Interviewer: The target is a DUF1450 domain-containing protein from Enterococcus, with this sequence: MNPLIECCEQNLAKGAELLLSDPFIEENGDVVSYSCMNECVLCAQTYFVLFEGERITGTTPEELVEHIKKAILLWQEEMGI

The starting binder is this nanobody: DVQLVESGGGLVQAGGSLRLSCAASGFTFSDHTMYWGRQAPGKGREWVSFIRYKNGSTAYASSVKGRFTISRDNAKNTLYLQMNNLKPEDTALYYCAKPNIGDGGELRFSWGQGTQVTVSS

Structure prediction before any mutation:
């Protein structure tokens, strides 16, 4: 079972779409995108997702991807997977 | 501050049923996936079930699938675990939990104090 990762399509279009092509995230995360998540200020200022409802951010798309992968690994450890 | 208070544990005969509750406060309950875990004497903590905040999707450990049902009531900020056909192997301290994640992906769980479930043979 994979953690839920929710993305804003506008944030993805800025460069955060890098997370969609990461093979670890693809295999180990349940990624869902929305056209708007009502976070326009946050979307303009940073790259972000909601991980199981909690915000994860990055100053670059690459940093965001690394933070998501860290959260997945910790989630898997807690779940005993 | 996050508070999770479990209740509903007790002593029950094998084949019996219990319903656990977890009263939650200090956060927006409806925005979070909620988890049940357990710890048997002398063993490490293991996850039991979770229920997502969106669409209500659920997952169960293989040892409890078909016997346990997780549910939530967002209006009451309460998580439930219905445990049927209980076995002595289900004897444990049962905890509810929520994830906490920093902006940098640092995941930690907040756990309650636990409620004891004891299943006699």
């Amino acid at each position: 079972m994979n953690p839920l990762i929710e993305c804003c399509e506008q944030n993805l279009a800025k460069g955060a779409e890098l997370l969609l092509s990461d093979p670890f995230i693809e295999e180990n995360g349940d990624v869902v995108s929305y056209s708007c998540m009502n976070e326009c200020v946050l979307c303009a200022q940073t790259y972000f997702v909601l991980f199981e409802g909690e915000r994860i951010t990055g100053t670059t798309p690459e940093e965001l991807v690394e933070h998501i992968k860290k959260a997945i690994l910790l989630w898997q450890e807690e779940m005993g997977i | 501050d996050v508070q999770l208070v479990e209740s509903g544990g007790g002593l029950v005969q094998a084949g019996g049923s219990l319903r656990l509750s977890c009263a939650a406060s200090g956060f927006t309950f409806s925005d979070h996936t909620m988890y049940w875990g357990r710890q048997a004497p002398g063993k490490g903590r293991e996850w039991v079930s979770f229920i997502r905040y969106k669409n209500g999707s659920t997952a169960y450990a293989s040892s409890v699938k078909g016997r346990f049902t997780i549910s939530r009531d967002n209006a009451k900020n309460t998580l439930y675990l219905q445990m049927n056909n209980l076995k002595p192997e289900d004897t444990a301290l049962y905890y509810c939990a929520k994830p906490n994640i920093g902006d940098g992906g640092e995941l930690r769980f907040s756990w309650g104090q636990g409620t004891q479930v004891t299943v006699s043979s």

How does it sit?

Designer: Every structure and outcome discussed here is computed, not measured. Numbering is sequential along each chain, without an antibody scheme. The binder's H32, T33, R52, Y53 and K54 meet an acidic patch comprising target E6, D30, E52 and E54. In CDR3, I101 and D103 lie against a target strand, while L107 and F109 rest on a target helix.

Interviewer: The first step changes the binder's R to G at position 52, Y to R at 53 and G to D at 102. What happens?

Designer: That is expected to hurt, so the start stays. R52 formed salt bridges with target D30 and E52, and Y53 hydrogen-bonded to target E6, while G102 made little contact. The variant has no reliable pose, but glycine cannot replace those salt bridges.

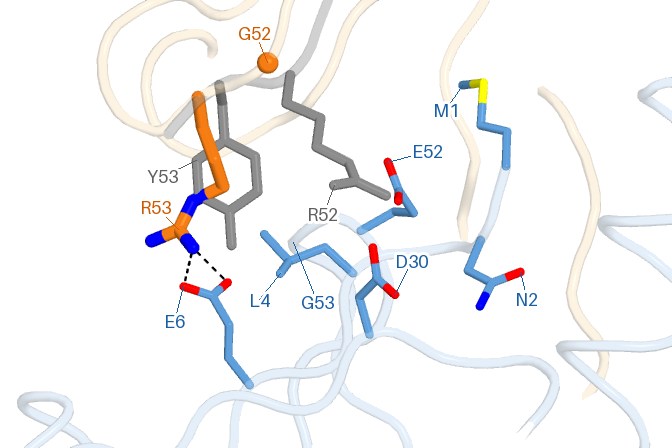
R to G at 52 and Y to R at 53 near target E6, D30 and E52, with old side chains gray, new ones orange and target residues blue. Here and below, any dashes link polar atoms that lie close in one sampled model; some don't hold up in repeat predictions, and the text doesn't count them.

Interviewer: What about D to P at position 31, I to R at 101 and L to D at 107?

Designer: These are expected to hurt badly and are dropped. D31 only grazed the target, but I101 packed against target F51, E54 and I56, and L107 against L74 and W75. No dependable pose emerges; charges probably suit those largely hydrophobic surfaces poorly.

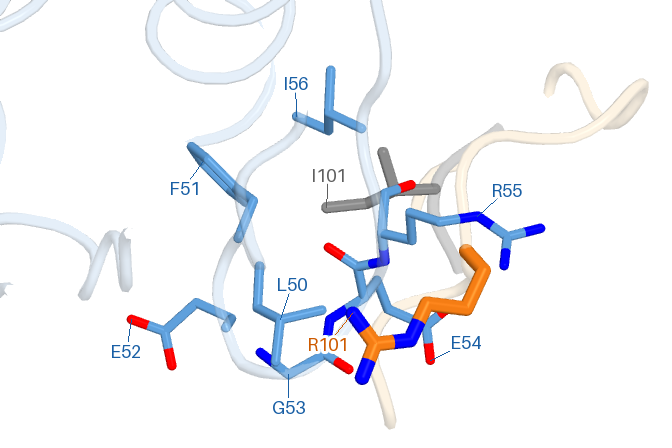
I to R at 101, overlaid on the earlier pose, near target F51, E54 and I56.

Interviewer: And H to K at position 32 with T to K at 33?

Designer: The pair is expected to hurt greatly and is discarded. H32 and T33 hydrogen-bonded to target E54 and E52, respectively. Lysines complement the charge but may be too long here, though the variant's placement is uncertain.

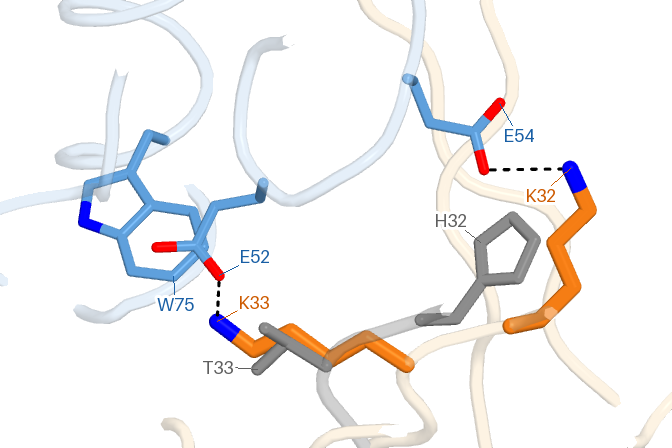
H to K at 32 and T to K at 33 beside target E52 and E54.

Interviewer: How about Y to F at position 53 and K to R at 98?

Designer: Though conservative, they are expected to hurt, and neither stays. Phenylalanine lacks the hydroxyl Y53 offered target E6, while K98 only brushed target E54. Losing that hydrogen bond is a plausible cause, with no trustworthy pose to confirm it.

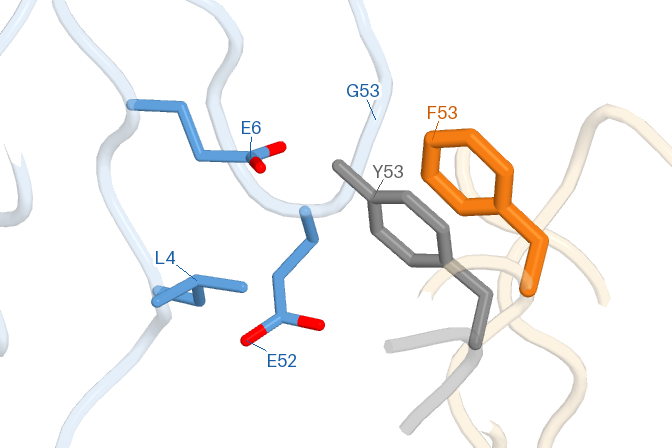
Y to F at 53 near target E6, E52 and G53.

Interviewer: What follows from K to S at position 54 and D to P at 103?

Designer: Little change is expected, so the start remains the best design so far. Salt bridges to target E6 and R55 disappear, while proline keeps the backbone hydrogen bond to target T57. Those bridges appear dispensable, perhaps because water competes for exposed charges.

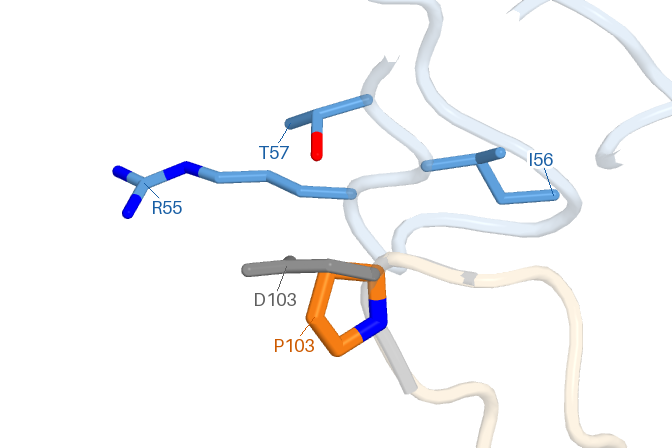
D to P at 103 beside target R55, I56 and T57.

Interviewer: And D to E at position 31 with P to M at 99?

Designer: This step is expected to be about neutral and is not kept. Position 31 still skims target G53. Methionine adds packing against target F51, E52 and W75, but binder Y35 loses its hydrogen bond to that tryptophan, possibly cancelling the gain.

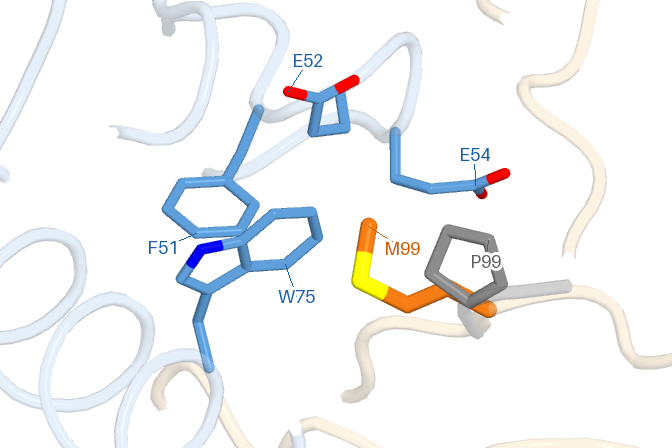
P to M at 99 among target F51, E52 and W75.

Interviewer: What about T to S at position 33 and G to S at 105?

Designer: Together they are expected to help, giving a new best design so far. S33 keeps threonine's hydrogen bond to target E52 and adds bonds to its backbone. S105 bonds to and packs against target H67, which glycine hardly reached. These gains seem to outweigh losses, including binder D103's salt bridge and backbone bond to the target strand.

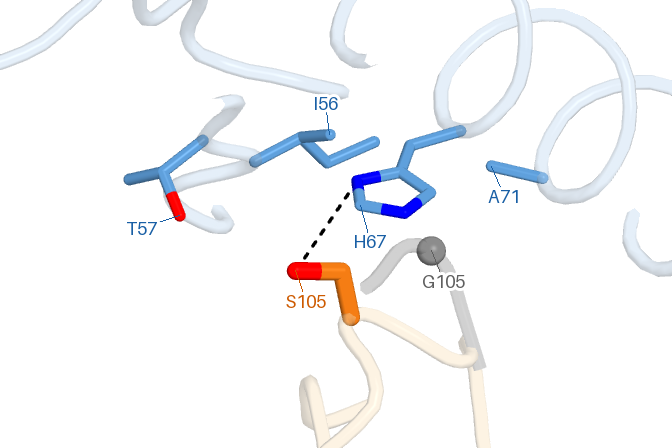
G to S at 105 near target I56, H67 and A71.

Interviewer: From there, what of R to F at position 52 and P to M at 99?

Designer: They are expected to hurt severely and are rejected. R52 paired with target E52 and bonded to the backbone of target N2, while P99 rested on target E54. The new pose is unresolved. Since methionine at 99 was tolerated earlier, suspicion falls on losing the arginine.

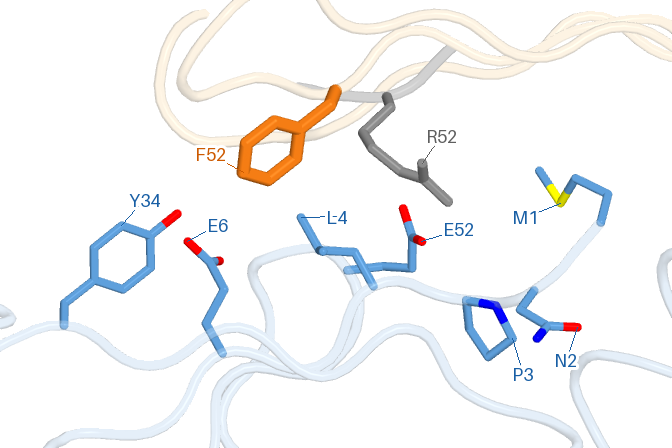
R to F at 52 near target N2, L4 and E52.

Interviewer: And R to Y at position 52, Y to M at 53 and G to P at 104?

Designer: This set is expected to hurt a great deal and is dropped. It removes R52's salt bridge to target E52 and Y53's hydroxyl near target E6, and restricts the loop where G104 grazed target H67. Without a credible pose, the blame cannot be divided.

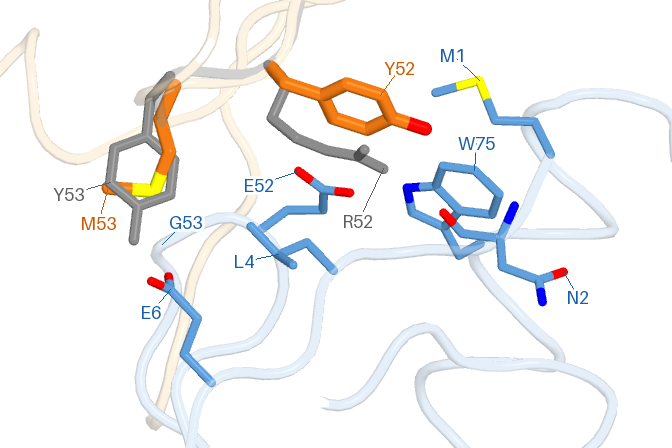
R to Y at 52 and Y to M at 53, overlaid on the earlier pose, near target E6 and E52.

Interviewer: How do D to K at position 31 and P to L at 99 fare?

Designer: They are expected to help, and both carry forward. Position 31 remains peripheral. Leucine packs against target F51 where proline met E54, and binder I101 gains a backbone hydrogen bond to target E54, though some helix packing goes. Either the hydrophobic contact or a more positive charge near the acidic patch could be responsible.

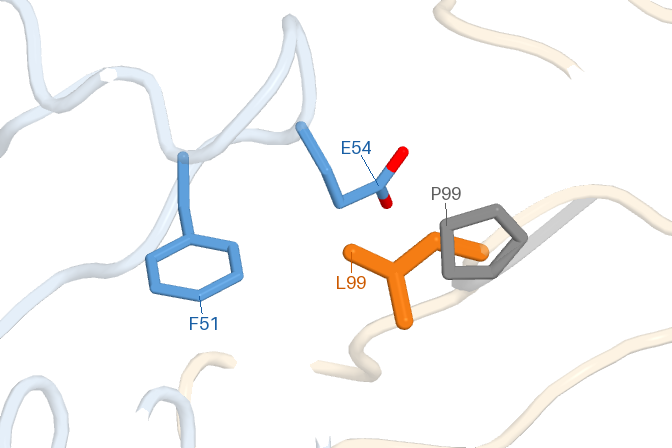
P to L at 99 beside target F51 and E54.

Interviewer: What about S to Y at position 33 and N to Y at 100?

Designer: That is expected to hurt sharply, so neither is kept. S33 fitted closely against target E52, whereas N100 scarcely met target E54. The variant cannot be placed reliably, but a ring at 33 probably crowds that close approach.

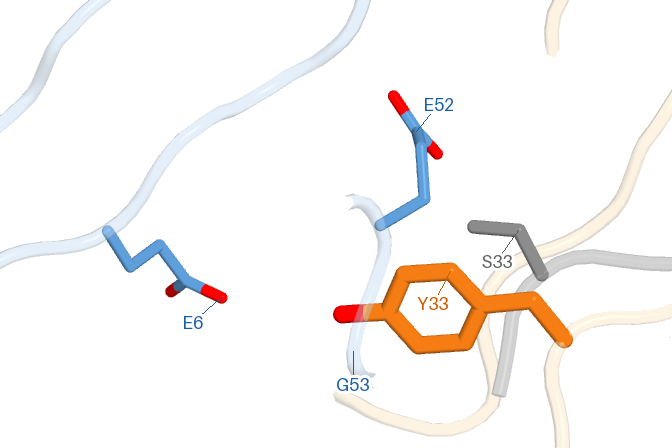
S to Y at 33 near target E6, E52 and G53.

Interviewer: And S to T at position 57, E to S at 106 and L to P at 107?

Designer: This step is expected to help and becomes the best design so far. Positions 57 and 106 have no consistent contact just before or after it. Leucine had come to rest on target A71; proline meets target K70 and L74, and binder S105 gains a backbone hydrogen bond to K70, though binder I101 loses its own to target E54. Proline may shape the loop to the helix, but its effect is not isolated.

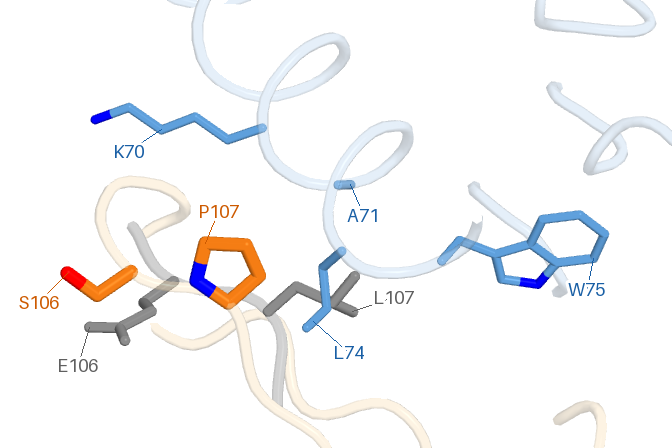
L to P at 107 and E to S at 106 near target K70, A71 and L74.

Interviewer: What happens with H to N at position 32 and S to R at 33?

Designer: They are expected to hurt heavily and are set aside. H32 and S33 bonded to and packed against target E54 and E52. No convincing pose remains, again suggesting that positive charge cannot compensate for bulk at 33.

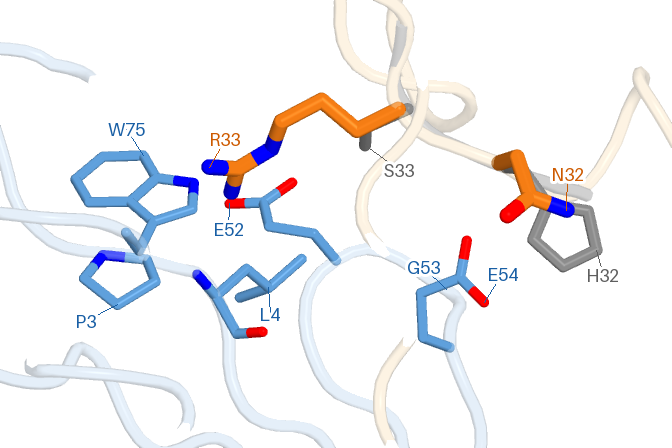
H to N at 32 and S to R at 33, overlaid on the earlier pose, near target E52 and E54.

Interviewer: Suppose two residues revert, S to T at position 33 and P to L at 107?

Designer: Reverting is expected to hurt greatly, so serine and proline stay. Threonine keeps a hydrogen bond to target E52 but loses the backbone bonds and packing, and binder F50 and Y53 also lose that glutamate. Leucine meets target F51 and A71 instead of K70 and L74. Threonine's extra methyl may obstruct the fit, though either mutation could matter.

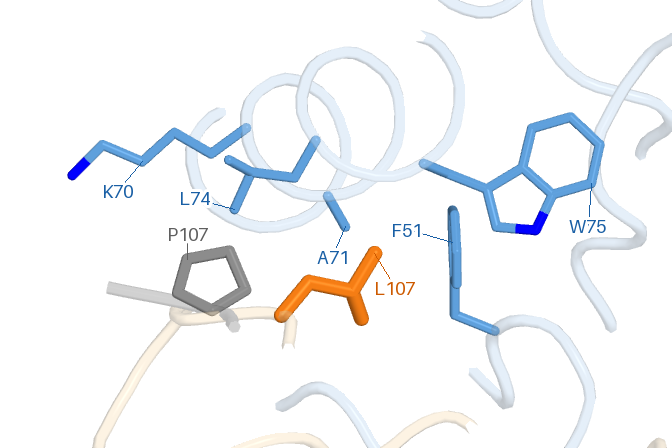
P to L at 107 among target F51, K70, A71 and L74.

Interviewer: And S to T at position 33, S to G at 105 and P to L at 107?

Designer: These too are expected to hurt badly and are not adopted. Threonine again loses the backbone bonds to target E52, and glycine loses the bond to target K70. Leucine now lies against target L74 and W75. The other two reversions were already costly together, so glycine's share is unclear.

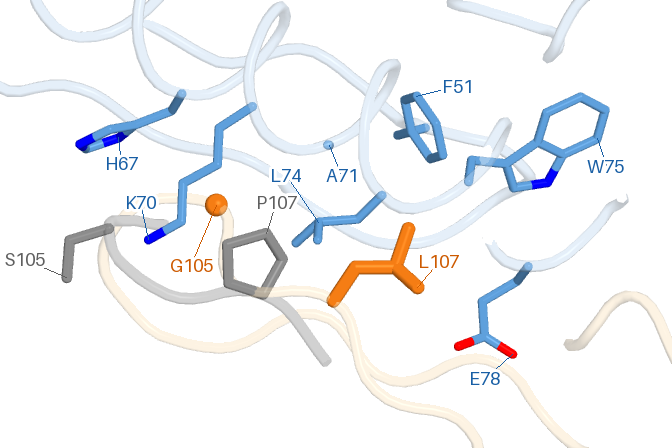
P to L at 107 and S to G at 105 near target K70, L74 and W75.

Interviewer: What about F to V at position 50, P to R at 107 and F to Y at 109?

Designer: The combination is expected to hurt severely and is discarded. F50 packed against target M1, E52 and M79, P107 against K70 and L74, and F109 against L74 and E78. The pose becomes uncertain; smaller or more polar replacements plausibly disrupt that packing.

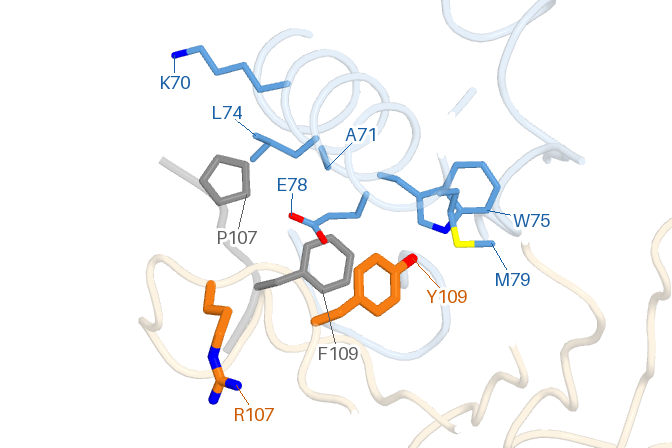
P to R at 107 and F to Y at 109 near target K70, L74 and E78.

Interviewer: Which design comes out best overall?

Designer: The one from the twelfth step: DVQLVESGGGLVQAGGSLRLSCAASGFTFSKHSMYWGRQAPGKGREWVSFIRYKNGTTAYASSVKGRFTISRDNAKNTLYLQMNNLKPEDTALYYCAKLNIGDGSSPRFSWGQGTQVTVSS

It carries K31, S33, T57, L99, S105, S106 and P107. It is predicted to be far better than the start, with moderate confidence in its interface.

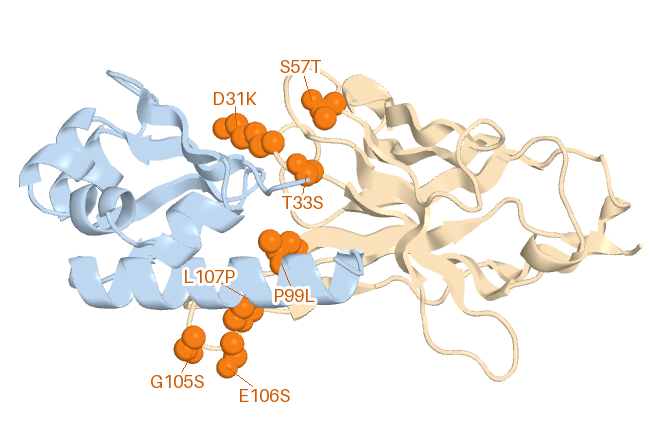
The final complex, with the target pale blue, the binder pale orange and side chains that differ from the start as orange spheres.

Interviewer: What does this target want from a binder?

Designer: At the acidic patch, the predictions favor closely fitted polar groups: a small serine at 33 and an arginine at 52 against target E52, H32 against target E54, and Y53's hydroxyl toward target E6.

Around these, they favor hydrophobic packing, with L99 on target F51, I101 on target I56, and Y35, W47 and F50 around target M79. Binder S105, P107 and F109 follow the target helix from K70 to E78.

They disfavor bulk at 33, replacing R52 or Y53, and charges at 101 or 107, while the starting salt bridges from 54 and 103 seem optional. Because the mutations came in groups, each single-position preference remains an inference.